Student: The target is a UspA domain-containing protein from Actinomycetes, possibly just one domain of it: MFGPHSPSRRIVVGLDGSRAAMQAVRWAVDEAVDRNVPLWLLYAIDDTGDGRTDAAAQIATAEKTVRSAISTIESLGTPVKAEAEIVRRHPVTALLEASRSAAMVCVGSIGFDHAVRGRIGSTRSALATSAHCPVAVVPRTPHPASHGAGLVLAVVDGSSATDRVLELGVAEARLRAAPLRVFTMSRARRGRQADTAAPVDQRAVADAERRVARWRSKQPNLDIEPVSDHNGLLNYLEHLQRNGTPIQLIVVDPRRPGPVDVLLGASARAPLEAAGCTVMTCDRTRWL

The starting design is a 64-residue minibinder: MRAAADFIERLFDEELRRRARDLDAVRIRIRIRIDVDGGYAEVELTLYDPDGRPLEFAALKRRR

Here is the predicted structure of the unmutated complex.
Amino acid sequence: MFGPHSPSRRIVVGLDGSRAAMQAVRWAVDEAVDRNVPLWLLYAIDDTGDGRTDAAAQIATAEKTVRSAISTIESLGTPVKAEAEIVRRHPVTALLEASRSAAMVCVGSIGFDHAVRGRIGSTRSALATSAHCPVAVVPRTPHPASHGAGLVLAVVDGSSATDRVLELGVAEARLRAAPLRVFTMSRARRGRQADTAAPVDQRAVADAERRVARWRSKQPNLDIEPVSDHNGLLNYLEHLQRNGTPIQLIVVDPRRPGPVDVLLGASARAPLEAAGCTVMTCDRTRWL
Amino acid sequence: MRAAADFIERLFDEELRRRARDLDAVRIRIRIRIDVDGGYAEVELTLYDPDGRPLEFAALKRRR
């Protein structure tokens, strides 16, 4: 049934009552309008253990949160169809299930602080690395230029995932009429504090340059360039900030270990918040 | 305009919350359509049991 005539998929937004989730709603409206698809607001009541002890209060909180999200959408004044669901499920499970039929799942960046004790297996990181569609992790304080300004960054490593990352990066850059930069990261990264000192894999760089050339030939109006002379991903992000170069979106492969660990980890928190930059993982390939 | 948010509040009153609990509703679907020019808003609310069967629904439509 997944032919060219399949119904349009929805953009899902995970609600949890936080301010960050409301920023994800605002971000998702722009994405939905650009893609001409509806929104699906999802609030999951975590009913593990004794969740039914105060069921009426939980439902009231969920309704209030959905109502606040709808009021936010109405205040933006743009035409978008919306649907909301309140479900009794663990939030990660509900969002993973929704990702099977979604065009994208959007959540707030509260998860950037979730890794204080451990990065792998945390709630927000598990969603971003296990979903069946792209996942956008939206910062708490989006930079004002992020509404159609600032570059899109695709982070690649010369692996088989490079095509998926570039396809999504090109698609997002085209939707936003934004420049696309392709950052090549070493696959042999080991030290946490010294990841910026690792030598750049010249084969991965050459592979990225070939792929950029192919995309440039297919999409002549696309401003796509490889990034040269960099000293690690976090240093590159700081460089963009020092130069006043806005960055609105980073696209990355969800597989671990990899660049996603850097971007969703504690070391990236401050640079990404300062830039007001969304992190988007590409979907895992499902060729079955 | 805030018509859809107001409709959700009216449809989602204390009685509906009690019924959702008593009926063991596991999913509440709220469908919203908002006219860009503020002509009207439409809100439908459906409660579902664990088997995915609809239990109750309510709807409001109001022109603005």

Where do they meet?

Tutor: Along a target helix carrying I59, E63, R67, I70, S71 and E74, and the strand running from A82 to R88. The binder's first strand pairs with that strand, while its first helix and the loop residue F12 lie against the target helix. All structures and binding effects here are computed, with no experimental test.

Student: True or false: A5I, in the binder's first helix, would outperform the starting design.

Tutor: False, it is predicted to underperform. Alanine rests against target S71, whereas isoleucine only grazes R67, I70, S71 and E74. Binder A3 and A4 also lose their backbone hydrogen bonds to target E74, suggesting that the branched side chain displaces the helix.

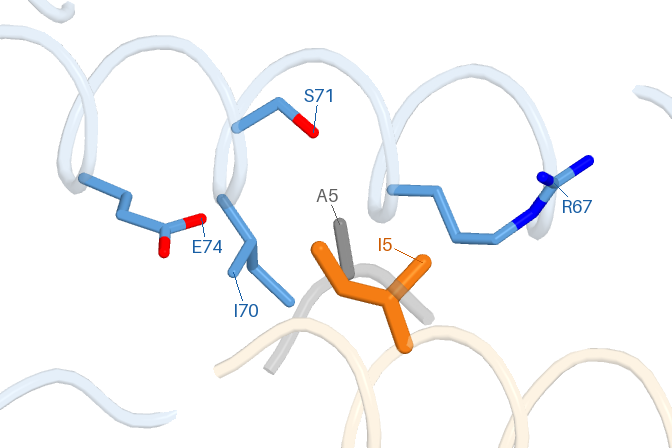
A5I near target R67, I70, S71 and E74, with the old side chain gray, the new one orange and target residues blue. Here and below, any dashes link polar atoms that lie close in one sampled model; some don't hold up in repeat predictions, and the text doesn't count them.

Student: Is binding impaired by A4S, one position earlier?

Tutor: Yes, in the prediction. Serine keeps the backbone hydrogen bond to target E74 and adds another, but binder A3 loses its own, and binder R17 and R21 leave target A60 and A55. The local gain apparently doesn't cover those losses.

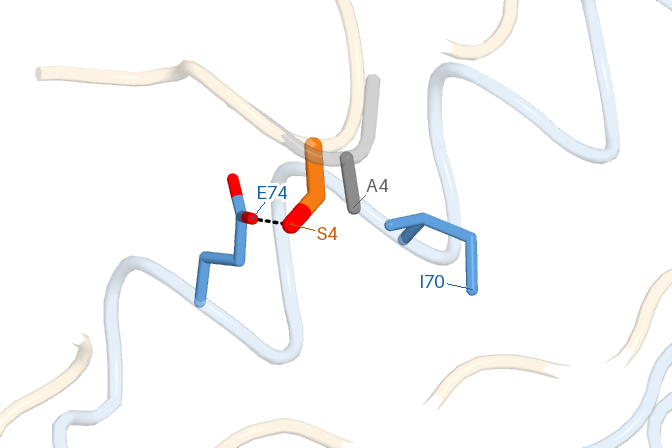
A4S with target I70 and E74.

Student: Is A3D, at the start of that helix, a gain-of-affinity substitution?

Tutor: No, predicted affinity is about unchanged. The backbone hydrogen bond to target E74 gives way to a faint contact, and binder R17 and R21 again lose their hold on target A60 and A55. Those contacts seem dispensable here, so they are a weak explanation for A4S.

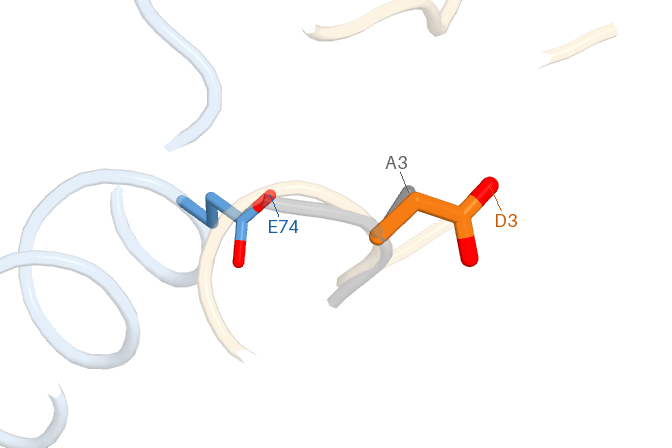
A3D beside target E74.

Student: True or false: F12V, in the loop after that helix, would outperform the parent sequence, our best so far.

Tutor: False, it is expected to do worse. Phenylalanine spans target I59, E63 and I86, while valine reaches only E63. Binder L16 picks up I59, but binder D13 comes close to the like-charged E63. Valine is probably too short to bridge the target's helix and strand.

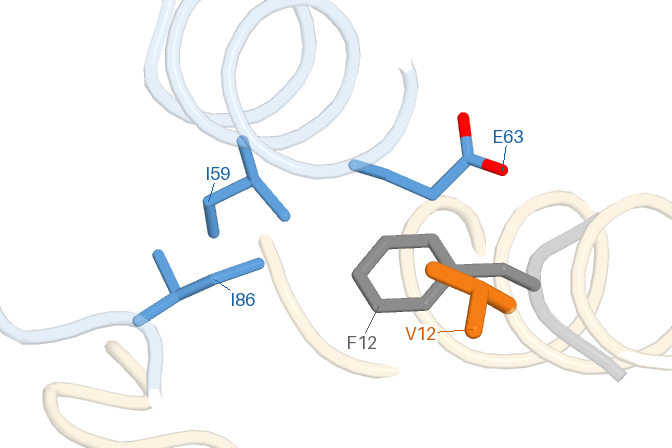
F12V with target I59, E63 and I86.

Student: Is binding impaired by R31E, on the binder's first strand?

Tutor: Not at all; modelled binding is enhanced. Both side chains lie against target E83, and glutamate puts like charges together, so the contacts don't explain the gain. R31E joins the parent sequence.

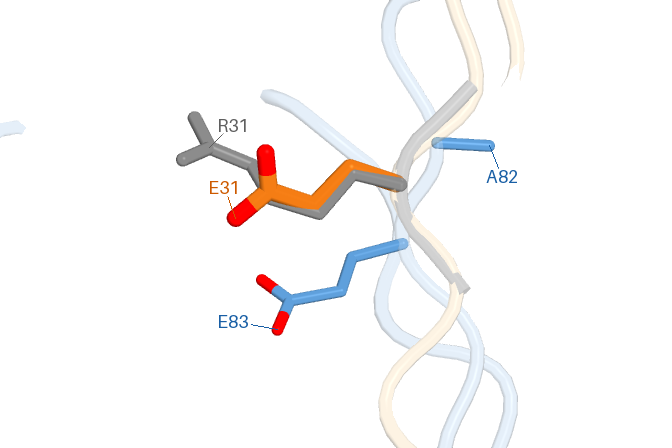
R31E beside target A82 and E83.

Student: Is M1E, at the binder's N-terminus, a gain-of-affinity substitution?

Tutor: No, it reduces predicted affinity. Methionine has no steady contact with the target, and glutamate just brushes E74. Charge repulsion is possible, but the evidence is thin.

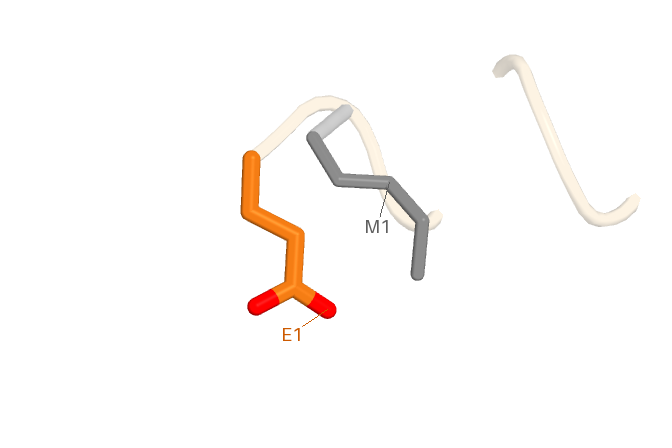
M1E, with no target residue close enough to be drawn.

Student: True or false: V26G, at the start of the first strand, would outperform the parent sequence.

Tutor: False, it is predicted to fare far worse. Valine pairs its backbone with target R88, and the glycine variant has no reliable placement on the target. Glycine can form the same bond, but its flexibility may undermine the strand.

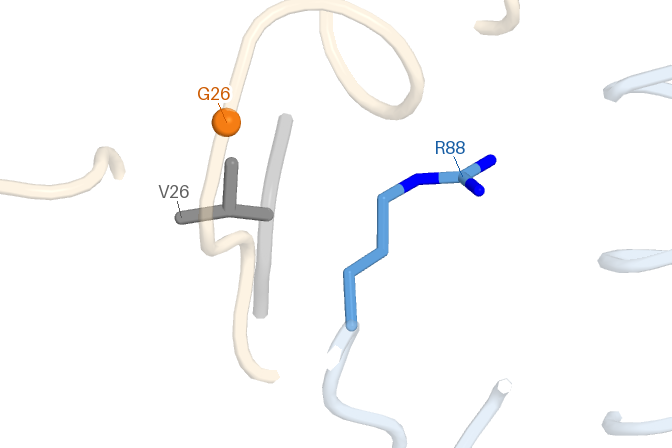
V26G laid onto the earlier design's pose, with target R88.

Student: Is binding impaired by E9W, in the first helix?

Tutor: Yes, severely, by the prediction. Glutamate lies against target R67, a natural partner for an acid. With tryptophan the binder's position becomes uncertain, perhaps because a bulky neutral ring suits that spot poorly.

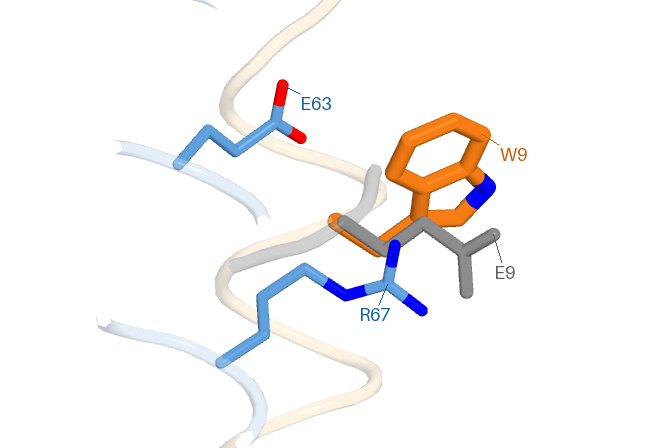
E9W with target E63 and R67.

Student: Is A5Y, in the same helix, a gain-of-affinity substitution?

Tutor: No, computed affinity drops sharply. In the current parent sequence, A5 touches target S71 and its backbone hydrogen-bonds to E74. Tyrosine yields no trustworthy complex, which fits the idea that there is little room here.

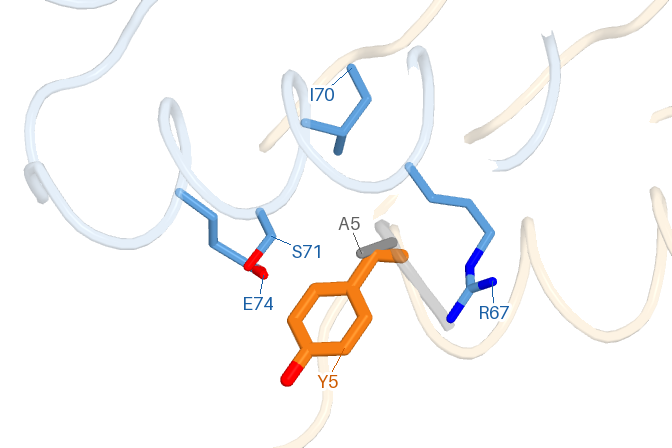
A5Y with target R67, I70, S71 and E74.

Student: True or false: the F12D variant would outperform the parent sequence.

Tutor: False, it is expected to fall far behind, and no dependable binding arrangement emerges. The ring that covered target I59, E63 and I86 becomes a short acid, presumably unwelcome beside isoleucines and a glutamate.

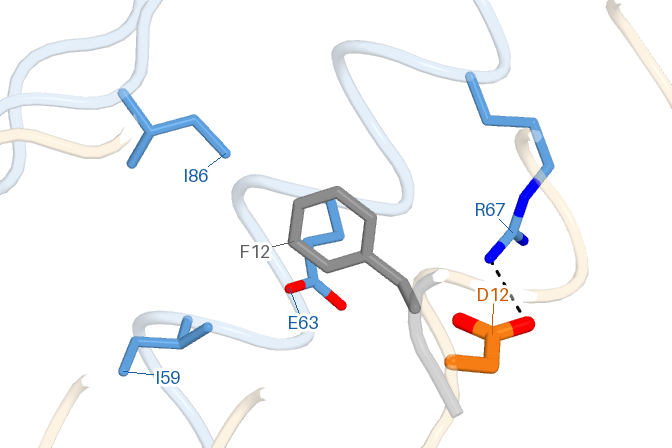
F12D with target I59, E63, R67 and I86.

Student: Is binding impaired by A5R?

Tutor: Yes, predicted binding is badly impaired. Arginine might in principle pair with target E74, but alanine's fit against S71 and E74 gives way to an uncertain placement. Isoleucine, tyrosine and arginine differ in chemistry and all do worse, so size is the likely problem.

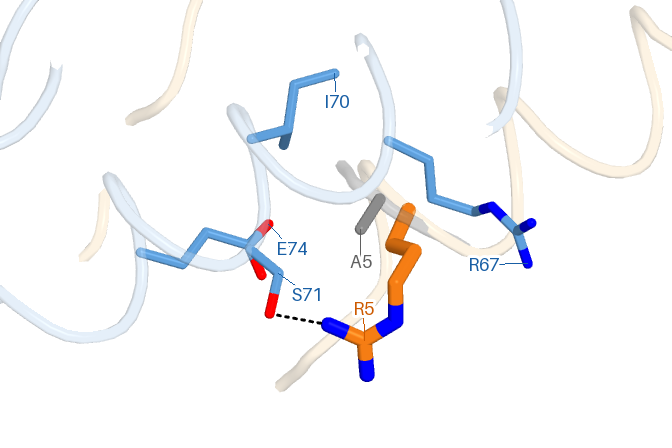
A5R with target R67, I70, S71 and E74.

Student: Is F12M a gain-of-affinity substitution?

Tutor: No, it greatly reduces modelled affinity. Methionine keeps target E63 but misses I59 and I86. Binder R29 also leaves target E83 and nears the like-charged target R10. Hydrophobicity alone seems insufficient without the ring's shape.

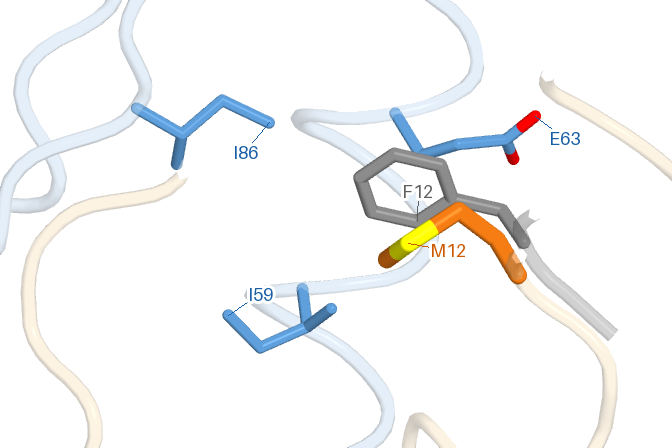
F12M with target I59, E63 and I86.

Student: True or false: the A3L variant would outperform the parent sequence.

Tutor: True, it is predicted to outperform it, and A3L is carried forward. Leucine keeps alanine's backbone hydrogen bond to target E74. Binder R2 approaches the like-charged target R67, and binder R21 leaves target A55, so the contacts offer no clear reason for the improvement.

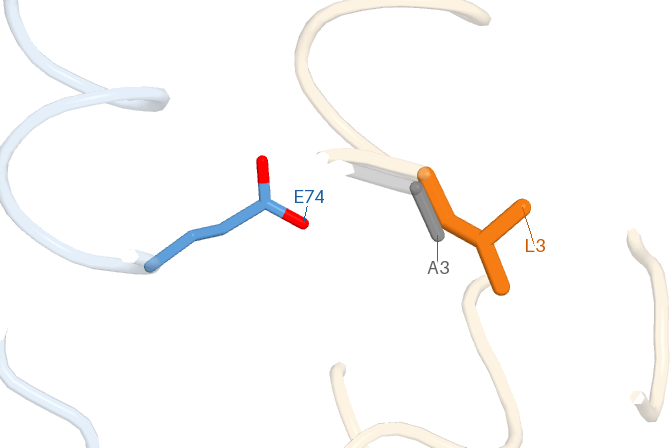
A3L beside target E74.

Student: Is binding impaired by I28L, on the first strand?

Tutor: Yes, heavily, in the model. Leucine keeps the backbone pairing with target I86 and adds side-chain contact there, but binder F12 loses I86 and binder I32 loses target E83. Leucine may crowd out the ring, and it generally favors strands less than isoleucine does.

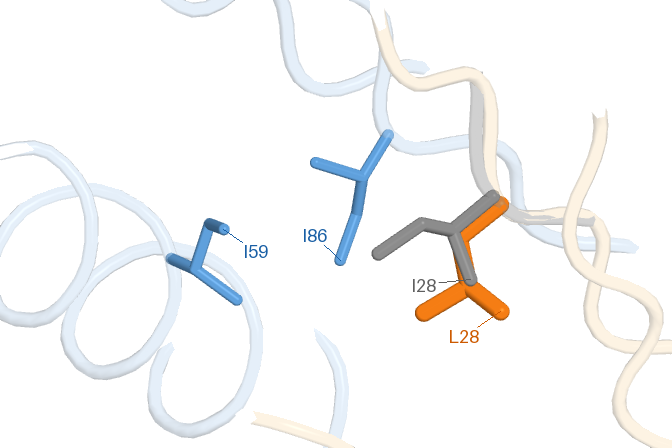
I28L with target I59 and I86.

Student: Is F12Y a gain-of-affinity substitution?

Tutor: No, predicted affinity falls steeply. Tyrosine holds target I59 and E63 but loses I86, and binder I30 loses side-chain contact with target A84. A salt bridge from binder R17 to target E63 doesn't rescue it. Valine, methionine and tyrosine all miss I86, suggesting that phenylalanine's exact fit matters.

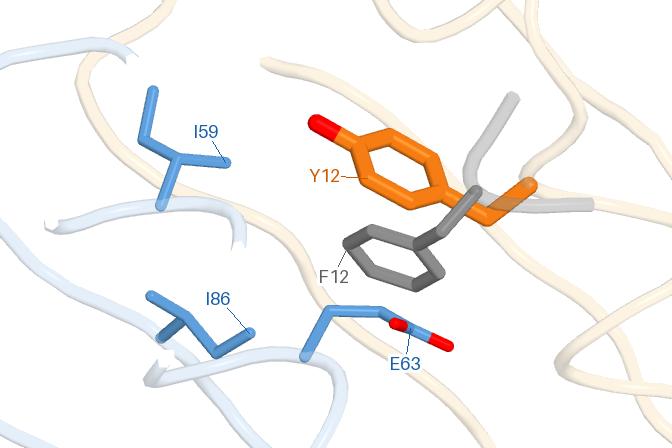
F12Y with target I59, E63 and I86.

Student: True or false: A25I, in the loop before the first strand, would outperform the parent sequence.

Tutor: True, it is expected to do better, so A25I stays. Alanine only skims target R88, whereas isoleucine's backbone hydrogen-bonds to it. Binder R2 also moves away from target R67. Since the new bond uses the backbone, the branched side chain may help by favoring an extended shape.

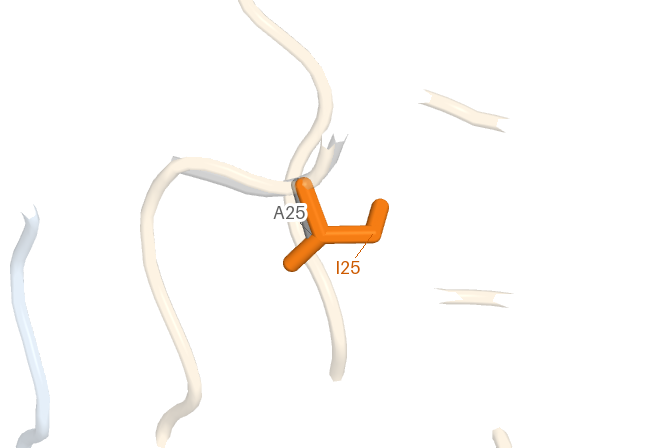
A25I, with no target residue close enough to be drawn.

Student: Is binding impaired by D22P, in the binder's second helix?

Tutor: Yes, the prediction is weaker binding. Aspartate has no lasting target contact, while proline meets target A55 and A56. Binder L16 and I25 gain target I59, and binder L23 gains A55, but binder R29 loses contact with target E85. Proline may distort the helix at a cost that the added contacts don't repay.

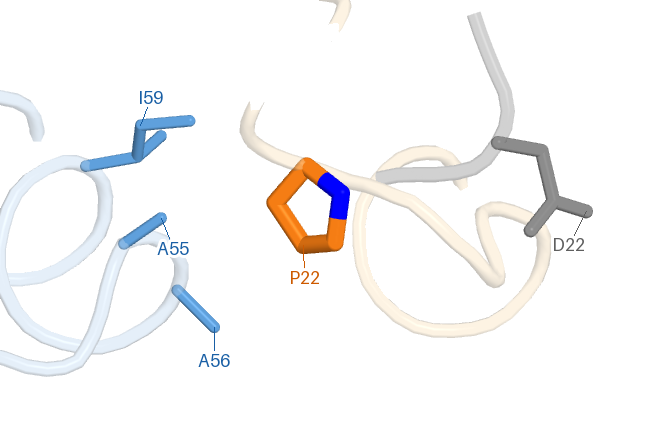
D22P with target A55, A56 and I59, the old binder laid onto the new pose.

Student: Which design is best overall?

Tutor: The one combining A3L, A25I and R31E: MRLAADFIERLFDEELRRRARDLDIVRIRIEIRIDVDGGYAEVELTLYDPDGRPLEFAALKRRR

It is predicted to bind far better than the starting design, and its modelled interface is confident.

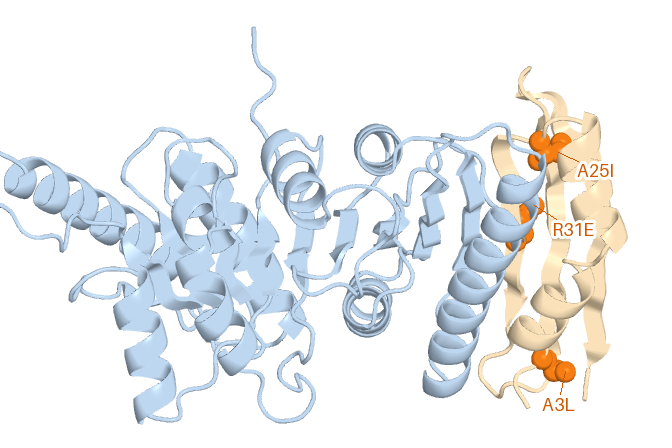
The final complex, with the target pale blue, the binder pale orange and side chains that differ from the start as orange spheres.

Student: What does this target want from a binder?

Tutor: The predictions favor a strand whose V26, I28, I30 and I32 pair with the backbone of target R88, I86, A84 and A82. Branching close to the backbone appears useful at binder positions 25, 26 and 28. Binder R27 and R29 supply salt bridges to target E85 and E83, yet position 31 does better with glutamate than arginine, for unclear reasons.

Against the target helix, they favor backbone hydrogen bonds from binder positions 3 to 5 to E74, with leucine at 3 and alanine at 4 and 5. They also favor binder E9 beside target R67, and phenylalanine at 12 bridging target I59, E63 and I86.

They argue against bulk at binder position 5, tryptophan at 9, glycine at 26, leucine at 28 and every tested replacement for F12. Glutamate at 1, serine at 4 and proline at 22 carry smaller predicted costs, and the last two show that added contacts alone don't make a better design.